Tracing the interface of a minibinder against a DUF1963 protein

The target was a DUF1963 domain-containing protein, possibly just one domain of it, with this sequence: MNFNIESMTGQERDAFWVANLRAARKMLDALAPEAVQLDHWRRPGDPSACFGGWLPTDPYFQSLGVTANSVLGYPQLSGHNDWIEHFDVAMILFGDERMFFARDWSWDEFEADLSHTDHQVVLHRISNRLHKLGEEN

The starting design was an 86-residue minibinder: GKLTPEQEEFVEEIRKEAEKTHKNIVKTVKEGKMTKMKAGEFAYELKVLGRYLIFIMEDPDLANDEKLQELLDDIYALEDDLEPFL

This is the structural model for those sequences.
């Protein structure tokens, strides 16, 4: 509804992903580290959520059409011809489904180091993604 | 133990999502589209659903509920089905 990824040029798509990654970093910077737990979306009685579980609470991502499944808390994109949910949301918004993964599926040495919080892991993923898009290092 | 109405809805949605994931796994295998990445995504979703049940079963009155345990076992079995693709 609020965008059409299929009609974007490569340059427009890269710019879209960069803007979304920067908005996501801003959202995460406002969260306490313990609020980010990568082993679940969002669940009743638990104030924590993974990266994908926080996106539906943020005004920027809400403006893009991001919502949550009302019971299981996984992210969805509303207003598109097809329902886009779970990891497909990460592919559309950031160009990489792995943005929503738990840590135990990562090959990254930073993510394997258990002295890093889940919050730090997601910030690291964002920085890496921005670097690959030519924006930061 | 006895589930609250909220917990009953949550468990029913877990059951529905596990069945949807099962159908999607079967379809993905049938179509020859199961990659390591896609299998990882299915496995993550199943692990989340299992953790949701364990979260409920932290209540000692529910820890040994036969229906909750059966659903958890069904989810574990689906995770096992994904192992060859991981």
């Amino acid at each position: 509804m609020n965008f059409n990824i299929e009609s974007m040029t490569g340059q427009e798509r890269d710019a879209f992903w960069v803007a979304n990654l920067r908005a996501a970093r801003k959202m995460l910077d406002a969260l306490a580290p313990e609020a980010v737990q990568l082993d679940h979306w969002r669940r009743p009685g638990d104030p924590s959520a993974c990266f994908g579980g926080w996106l539906p609470t943020d005004p920027y991502f809400q403006s893009l059409g991001v919502t949550a499944n009302s019971v299981l808390g996984y992210p969805q994109l509303s207003g598109h011809n097809d329902w886009i949910e779970h990891f497909d949301v990460a592919m559309i918004l950031f160009g990489d489904e792995r943005m929503f993964f738990a840590r135990d599926w990562s090959w990254d040495e930073f993510e394997a180091d258990l002295s890093h919080t889940d919050h730090q892991v997601v910030l690291h993923r964002i920085s890496n993604r921005l670097h690959k898009l030519g924006e930061e290092n | 133990g006895k589930l609250t109405p909220e917990q009953e809805e949550f468990v029913e949605e877990i059951r529905k999502e596990a069945e949807k994931t099962h159908k999607n796994i079967v379809k993905t295998v049938k179509e020859g589209k199961m990659t390591k990445m896609k299998a990882g995504e299915f496995a993550y979703e199943l692990k989340v659903l299992g953790r949701y049940l364990i979260f409920i079963m932290e209540d000692p009155d529910l820890a040994n509920d036969e229906k909750l345990q059966e659903l958890l076992d069904d989810i574990y079995a689906l995770e096992d089905d994904l192992e060859p693709f991981l």

All the structures and binding outcomes here were computed predictions, and none was measured in an experiment.

Let us begin with the site, which consisted largely of loops. On the binder's first helix, F10 and E13 lay against the target's V71 and L72, while K20 formed a salt bridge with target E85. On the second helix, binder V48, R51, Y52 and F55 followed the target loop from D39 to R43. Binder E41 and Y44 met a patch that included the target's F87 and F101, and binder A43 touched target W105. Each trial mutated the best design so far, which I will call the parent sequence.

Trial 1 combined E41D and K47M. For this binder, the pair was predicted to hinder binding severely. Binder E41 had rested against target F87, E97 and F101, while binder K47 only grazed target W105. A shorter aspartate may have fallen short of the aromatic rings, but the variant could not be placed reliably on the target.

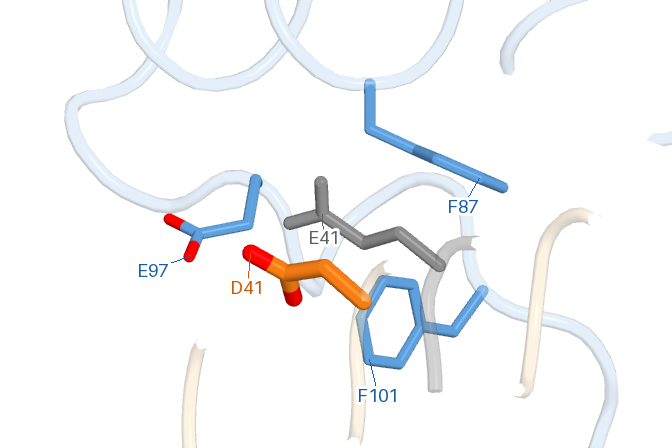
E41D beside target F87, E97 and F101, with the old side chain in gray, the new one in orange and target residues in blue. Here and below, any dashes link polar atoms that lie close in one sampled model; only those that persist from model to model count as bonds in the text.

Trial 2 made E41D, R51K and F55L. Following these mutations, the binder was predicted to bind far more weakly, and its position was uncertain. Binder R51 had hydrogen-bonded to the backbone of target D39, and binder F55 had leaned on target R43. Each replacement was smaller, so lost reach was a plausible cause.

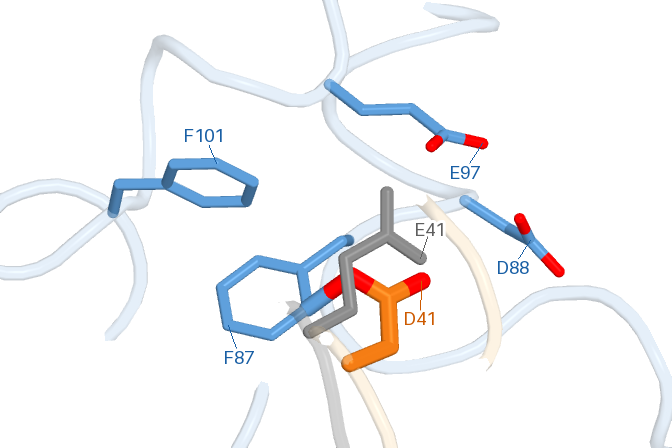
E41D with target F87, D88, E97 and F101.

Trial 3 brought in K36R, G40R and E45Q. Predicted binding with these mutations improved, and the variant became the parent sequence. Where glycine had made no lasting contact, binder R40 lay against target W105 and hydrogen-bonded to its backbone. Binder position 45 exchanged a hydrogen bond to target W41 for packing against H86, and position 36 lost a glancing touch on target W107. Elsewhere, binder M37 reached target E97, binder Y44 reached target W105, and binder R51 formed a salt bridge with target D104. Added packing and less negative charge near an acidic surface may both have helped, though no mutation could be credited alone.

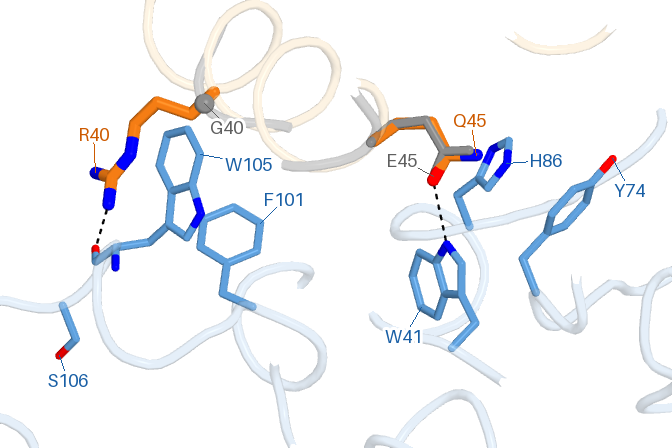
E45Q and G40R with target W41, H86, F101 and W105.

Trial 4 tried E13V, E17Y and Y44R. The substitutions greatly reduced predicted affinity and left no dependable model of the complex. Binder E13 had covered target V71 and L72, binder E17 had hydrogen-bonded to target Y74 and H86, and binder Y44 had sat among target F87, F101 and W105. Disturbed hydrogen bonds or a charge among those rings could have been responsible.

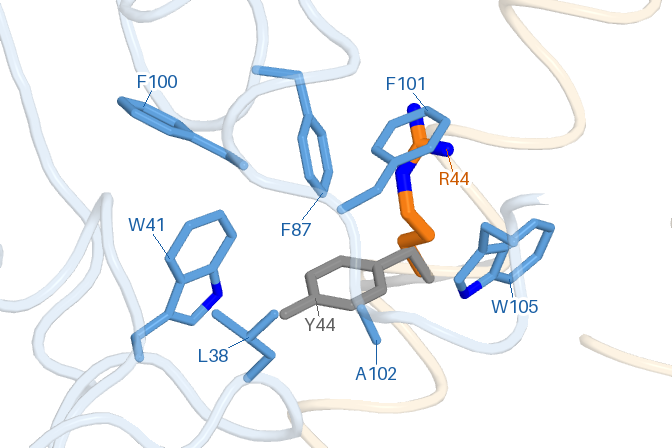
Y44R overlaid on the parent sequence's pose, with target W41, F87, F101 and W105.

Trial 5 made F10M, R40A and Q45E. For this variant, binding was expected to deteriorate sharply, and no clear arrangement emerged. It removed the binder ring lying on target P44, V71 and L72, took the arginine away from target W105, and restored an acid beside target H86. Any of these could have contributed.

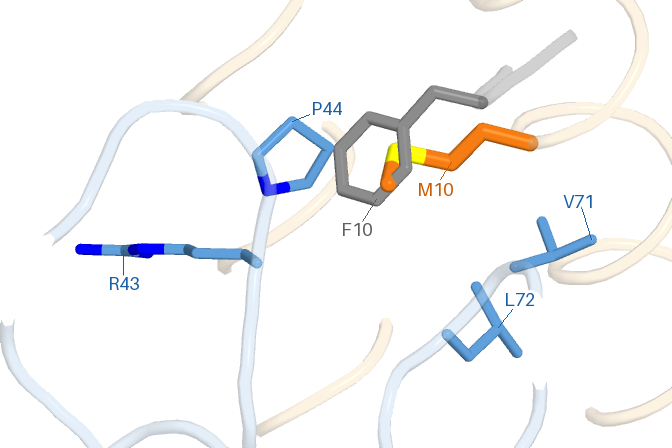
F10M with target R43, P44, V71 and L72.

Trial 6 paired F10L with E41D, and the computed verdict was strongly destabilizing for binding. The new contacts could not be established. Binder F10 had been seated on the target's P44, V71 and L72, and binder E41 on the target's F87 and F101, so smaller side chains may have loosened both patches.

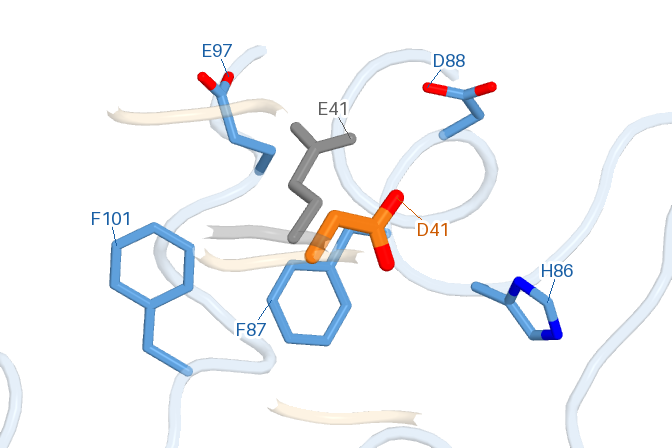
E41D with target H86, F87, D88, E97 and F101.

Trial 7 introduced F10W and E13L. For this binder, they hindered predicted binding badly, leaving its placement unresolved. Both original side chains had touched target V71 and L72. A hydrophobic patch still demands a matching shape, and perhaps tryptophan next to a branched leucine crowded it.

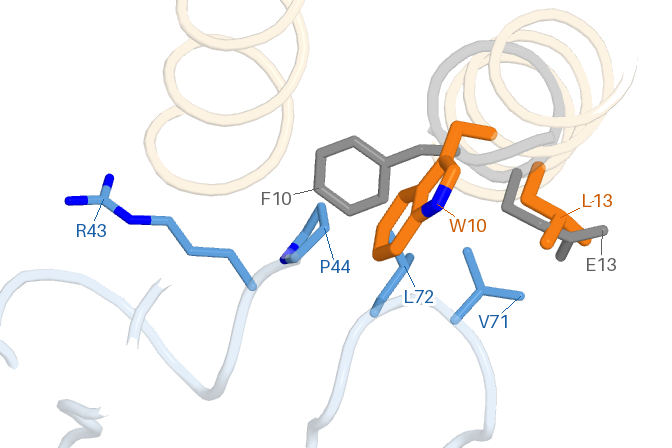
F10W and E13L with target R43, P44, V71 and L72.

Trial 8 tested F10Y and R40A. Following these mutations, the modelled binder bound more weakly. Binder Y10 kept the contacts with target P44, V71 and L72. Binder A40 touched target F101 and W105, but without the backbone hydrogen bond. The salt bridge from binder R51 to target D104 also disappeared, as did the packing of binder E9 and M37 against target V71 and E97, respectively. These scattered losses may explain the decline.

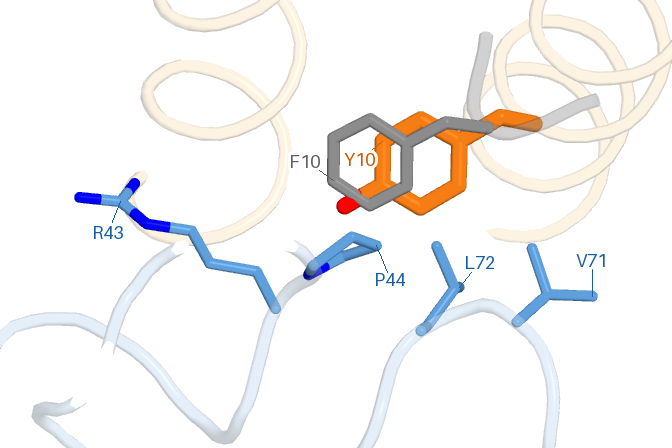
F10Y with target R43, P44, V71 and L72.

Trial 9 was L49T alone. Predicted binding with it worsened greatly, and no trustworthy complex resulted. Binder L49 had only brushed target L72, so direct contacts explained little. Threonine is polar and less suited to helices than leucine, and it may have unsettled the binder's own packing.

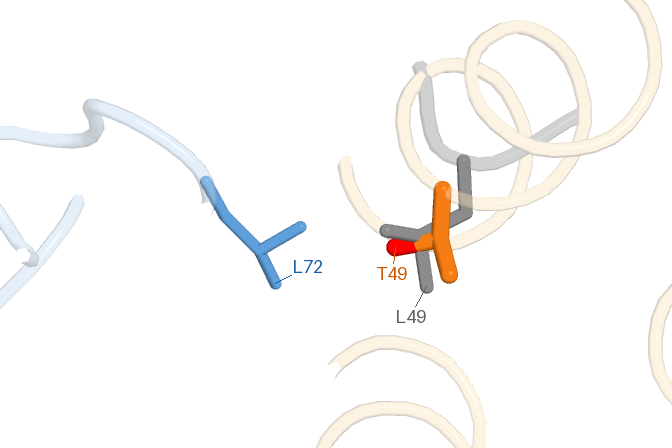
L49T beside target L72.

Trial 10 combined K38L, K47P and Y52E. These substitutions cut predicted affinity steeply, with no settled binding geometry. Binder Y52 had nestled against target H40, R43 and L72 while hydrogen-bonding to the target backbone at W41, R42 and L72, a role glutamate seemed unlikely to fill. Binder K47 had touched target W105, and proline there could also have bent the helix. Binder K38 had scarcely reached target D88.

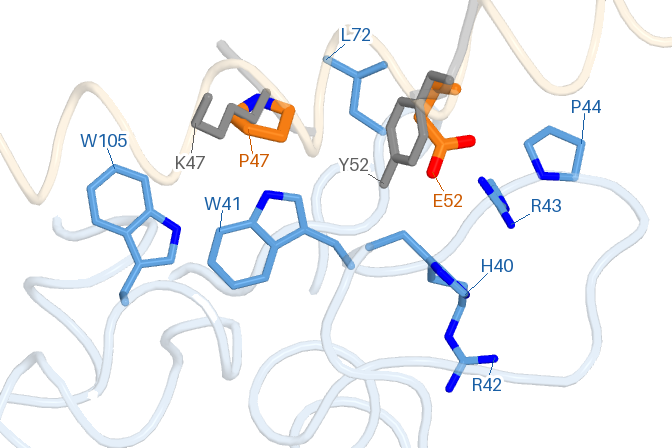
Y52E and K47P overlaid on the parent sequence's pose, with target H40, W41, R42, R43, L72 and W105.

Trial 11 made Q45R, Y52R and F55A. For this variant, computed binding deteriorated drastically, and the new contacts were unknown. It lost the binder rings that had lain against target R43 and put arginines at positions that had faced target R43 and H86. Lost packing and repulsion from the loop's own arginines were both possible.

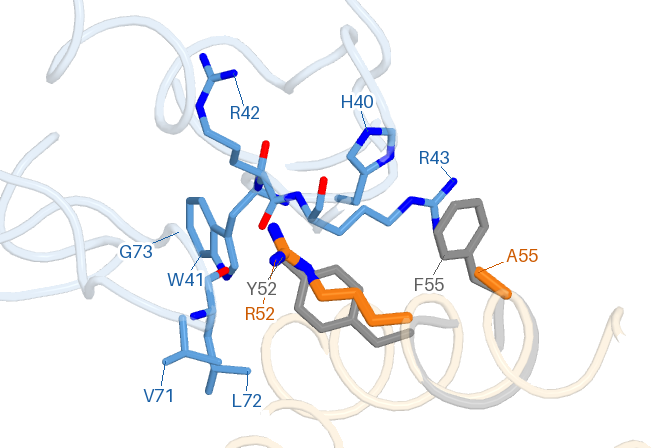
Y52R and F55A overlaid on the parent sequence's pose, with target H40, W41, R42, R43 and L72.

Trial 12 carried E13L, K20I and E41R, and the prediction was a large destabilization of binding. Binder E41 sat near the target's acidic D88 and E97, so reversing its charge might have looked attractive. But it also fitted against target F87 and F101. Meanwhile, K20I removed the salt bridge to target E85, and E13L altered the side chain over target V71 and L72. With no reliable structure, these effects could not be separated.

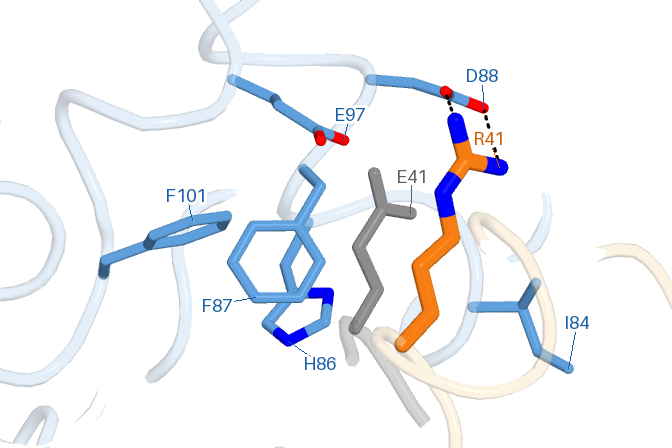
E41R with target F87, D88, E97 and F101.

Trial 13 was A43Y alone. For this binder, it helped predicted binding and was carried into the parent sequence. Curiously, binder A43 had touched target W105, whereas the tyrosine made no persistent target contact. Binder R40 gave up its hydrogen bond to target W105 and settled against F101, while binder Y44 left target W105 and hydrogen-bonded to D104. Binder E17 also lost its hydrogen bond to target Y74. The benefit seemed indirect, perhaps a shift in how the helix sat.

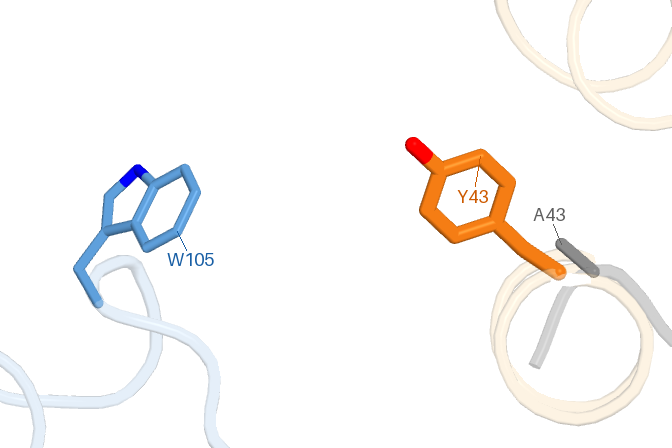
A43Y beside target W105.

Trial 14 paired R40M with Y44F. Following these mutations, the binder was predicted to bind more strongly, and it became the parent sequence. Binder M40 kept the contact with target F101. Binder F44 gave up the tyrosine's hydrogen bond to target D104 and lay against the target's F87, F101 and A102. Nonpolar side chains plausibly suited this aromatic patch better, although the credit belonged to the pair.

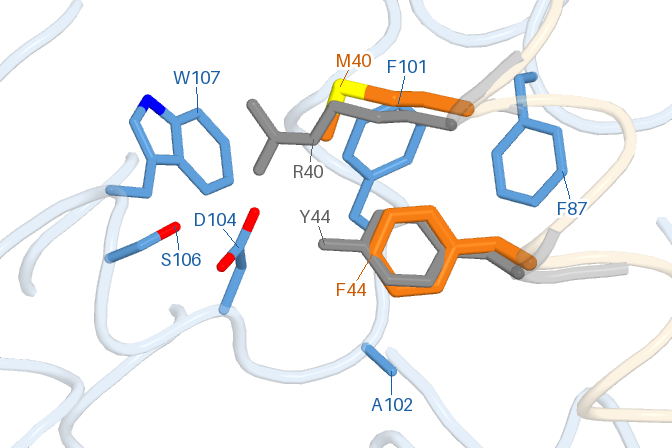
Y44F and R40M with target F87, F101, A102 and D104.

Trial 15 tested R51H. Modelled binding with this mutation worsened. The histidine still hydrogen-bonded to the backbone of target D39 but no longer packed against that residue, suggesting that arginine's long side chain contributed along with its polar tip.

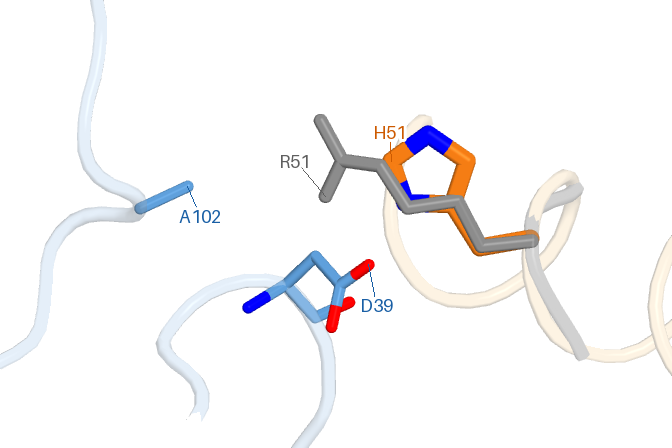
R51H with target D39 and A102.

Trial 16 introduced T21V, N24E and E79I. The substitutions reduced expected affinity by a wide margin. None of these binder positions held a steady target contact before or after. Binder M40 gained contact with target W105, but binder Q45 lost a hydrogen bond to target W41 that it had by then acquired. That hinted at an indirect effect without explaining its size.

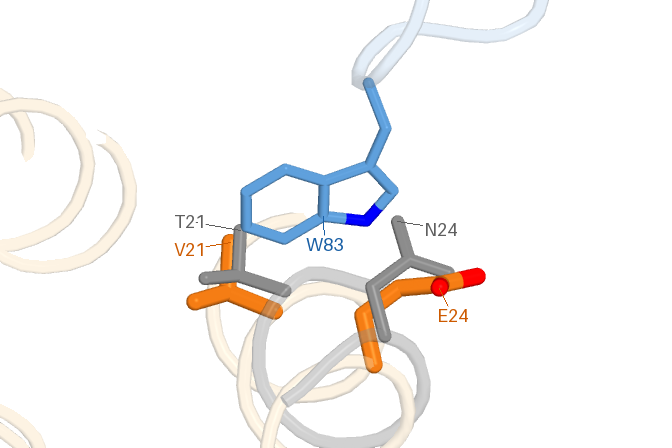
T21V and N24E with target W83.

Trial 17 was F10L alone. For this variant, binding was predicted to deteriorate severely. In the parent sequence, binder F10 spanned target R43, P44, V71 and L72, whereas leucine reached only P44 and V71. Here the mutation was isolated, and the likely lesson was that a broad, flat ring bridged these target loops better than leucine could.

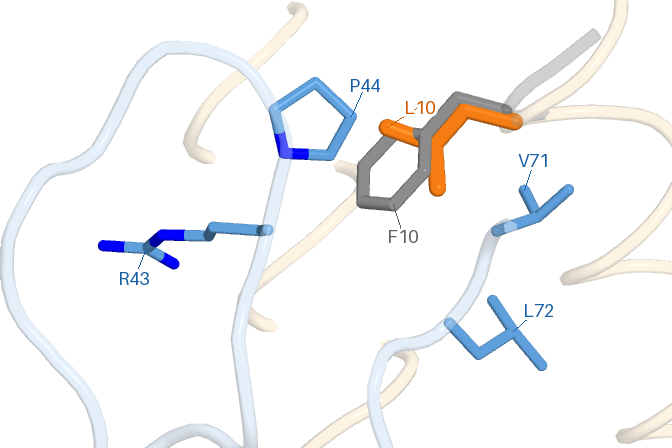
F10L with target R43, P44, V71 and L72.

Trial 18 joined F10L to I54L, and the computed verdict was again strongly destabilizing. Binder L10 retained only target V71, while position 54 stayed out of steady contact. New contacts from binder R36 to target W107 and from binder F44 to target W105 apparently did not compensate.

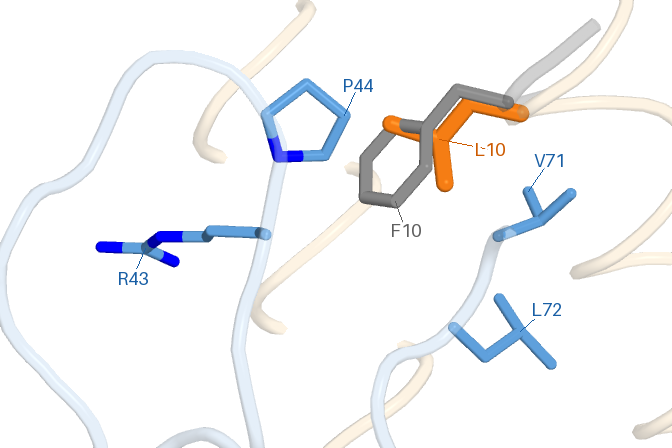
F10L beside target R43, P44, V71 and L72.

Trial 19 made T21V and Q69K. For this binder, they were predicted to hinder binding greatly. Neither position engaged the target steadily, yet binder Q45 lost its hydrogen bonds to target W41 and H86, while binder M40 and F44 picked up target W105. The resemblance to trial 16 cast suspicion on T21V, although it was never tested alone.

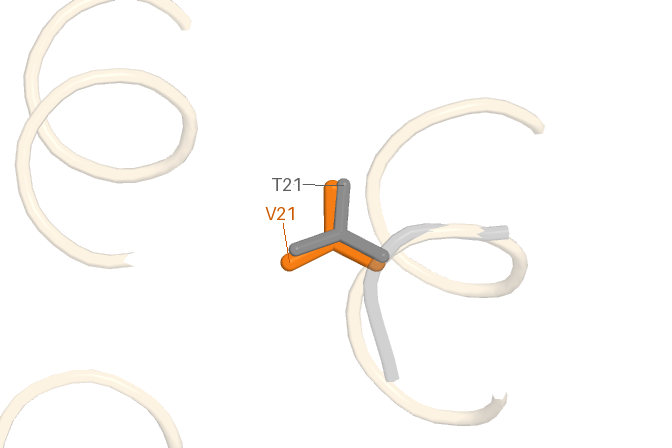
T21V on the binder, with no target residue near enough to be drawn.

The best design overall was therefore the one from trial 14: GKLTPEQEEFVEEIRKEAEKTHKNIVKTVKEGKMTRMKAMEFYFQLKVLGRYLIFIMEDPDLANDEKLQELLDDIYALEDDLEPFL

It differed from the start by K36R, G40M, A43Y, Y44F and E45Q. Its predicted binding was far better than the starting design's, and its interface was modelled with confidence.

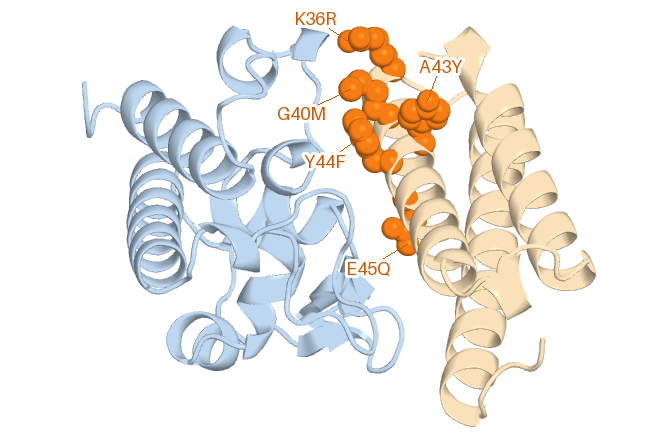
The whole final complex, with the target in pale blue, the binder in pale orange and the side chains that differ from the start as orange spheres.

So what did this target want from a binder? On the first helix, the predictions favored phenylalanine at binder position 10, bridging target R43 and P44 to V71 and L72. Alongside it, the best design kept binder E13 over target V71 and L72, binder E17 hydrogen-bonded to target H86, and binder K20 paired with target E85.

On the second helix, they favored nonpolar M40 and F44 together against the patch around target F101, with tyrosine at binder position 43 apparently helping indirectly. Along the target loop from D39 to R43, they favored a long arginine at binder position 51. Evidence from combined mutations also supported binder Y52 for its ring and hydrogen bonds to the target backbone, binder F55 against target R43, binder Q45 as a neutral partner for target W41 and H86, and binder E41 for its reach to target F87 and F101.

The predictions argued directly against the binder mutations F10L, L49T and R51H. More tentatively, they argued against shortening or reversing the charge of binder E41, putting a charge at position 44 or 52, placing proline in the second helix, and making T21V. Extra contact with target W105 was no dependable guide to predicted binding, and binder residues that hardly met the target deserved as much care as those that did.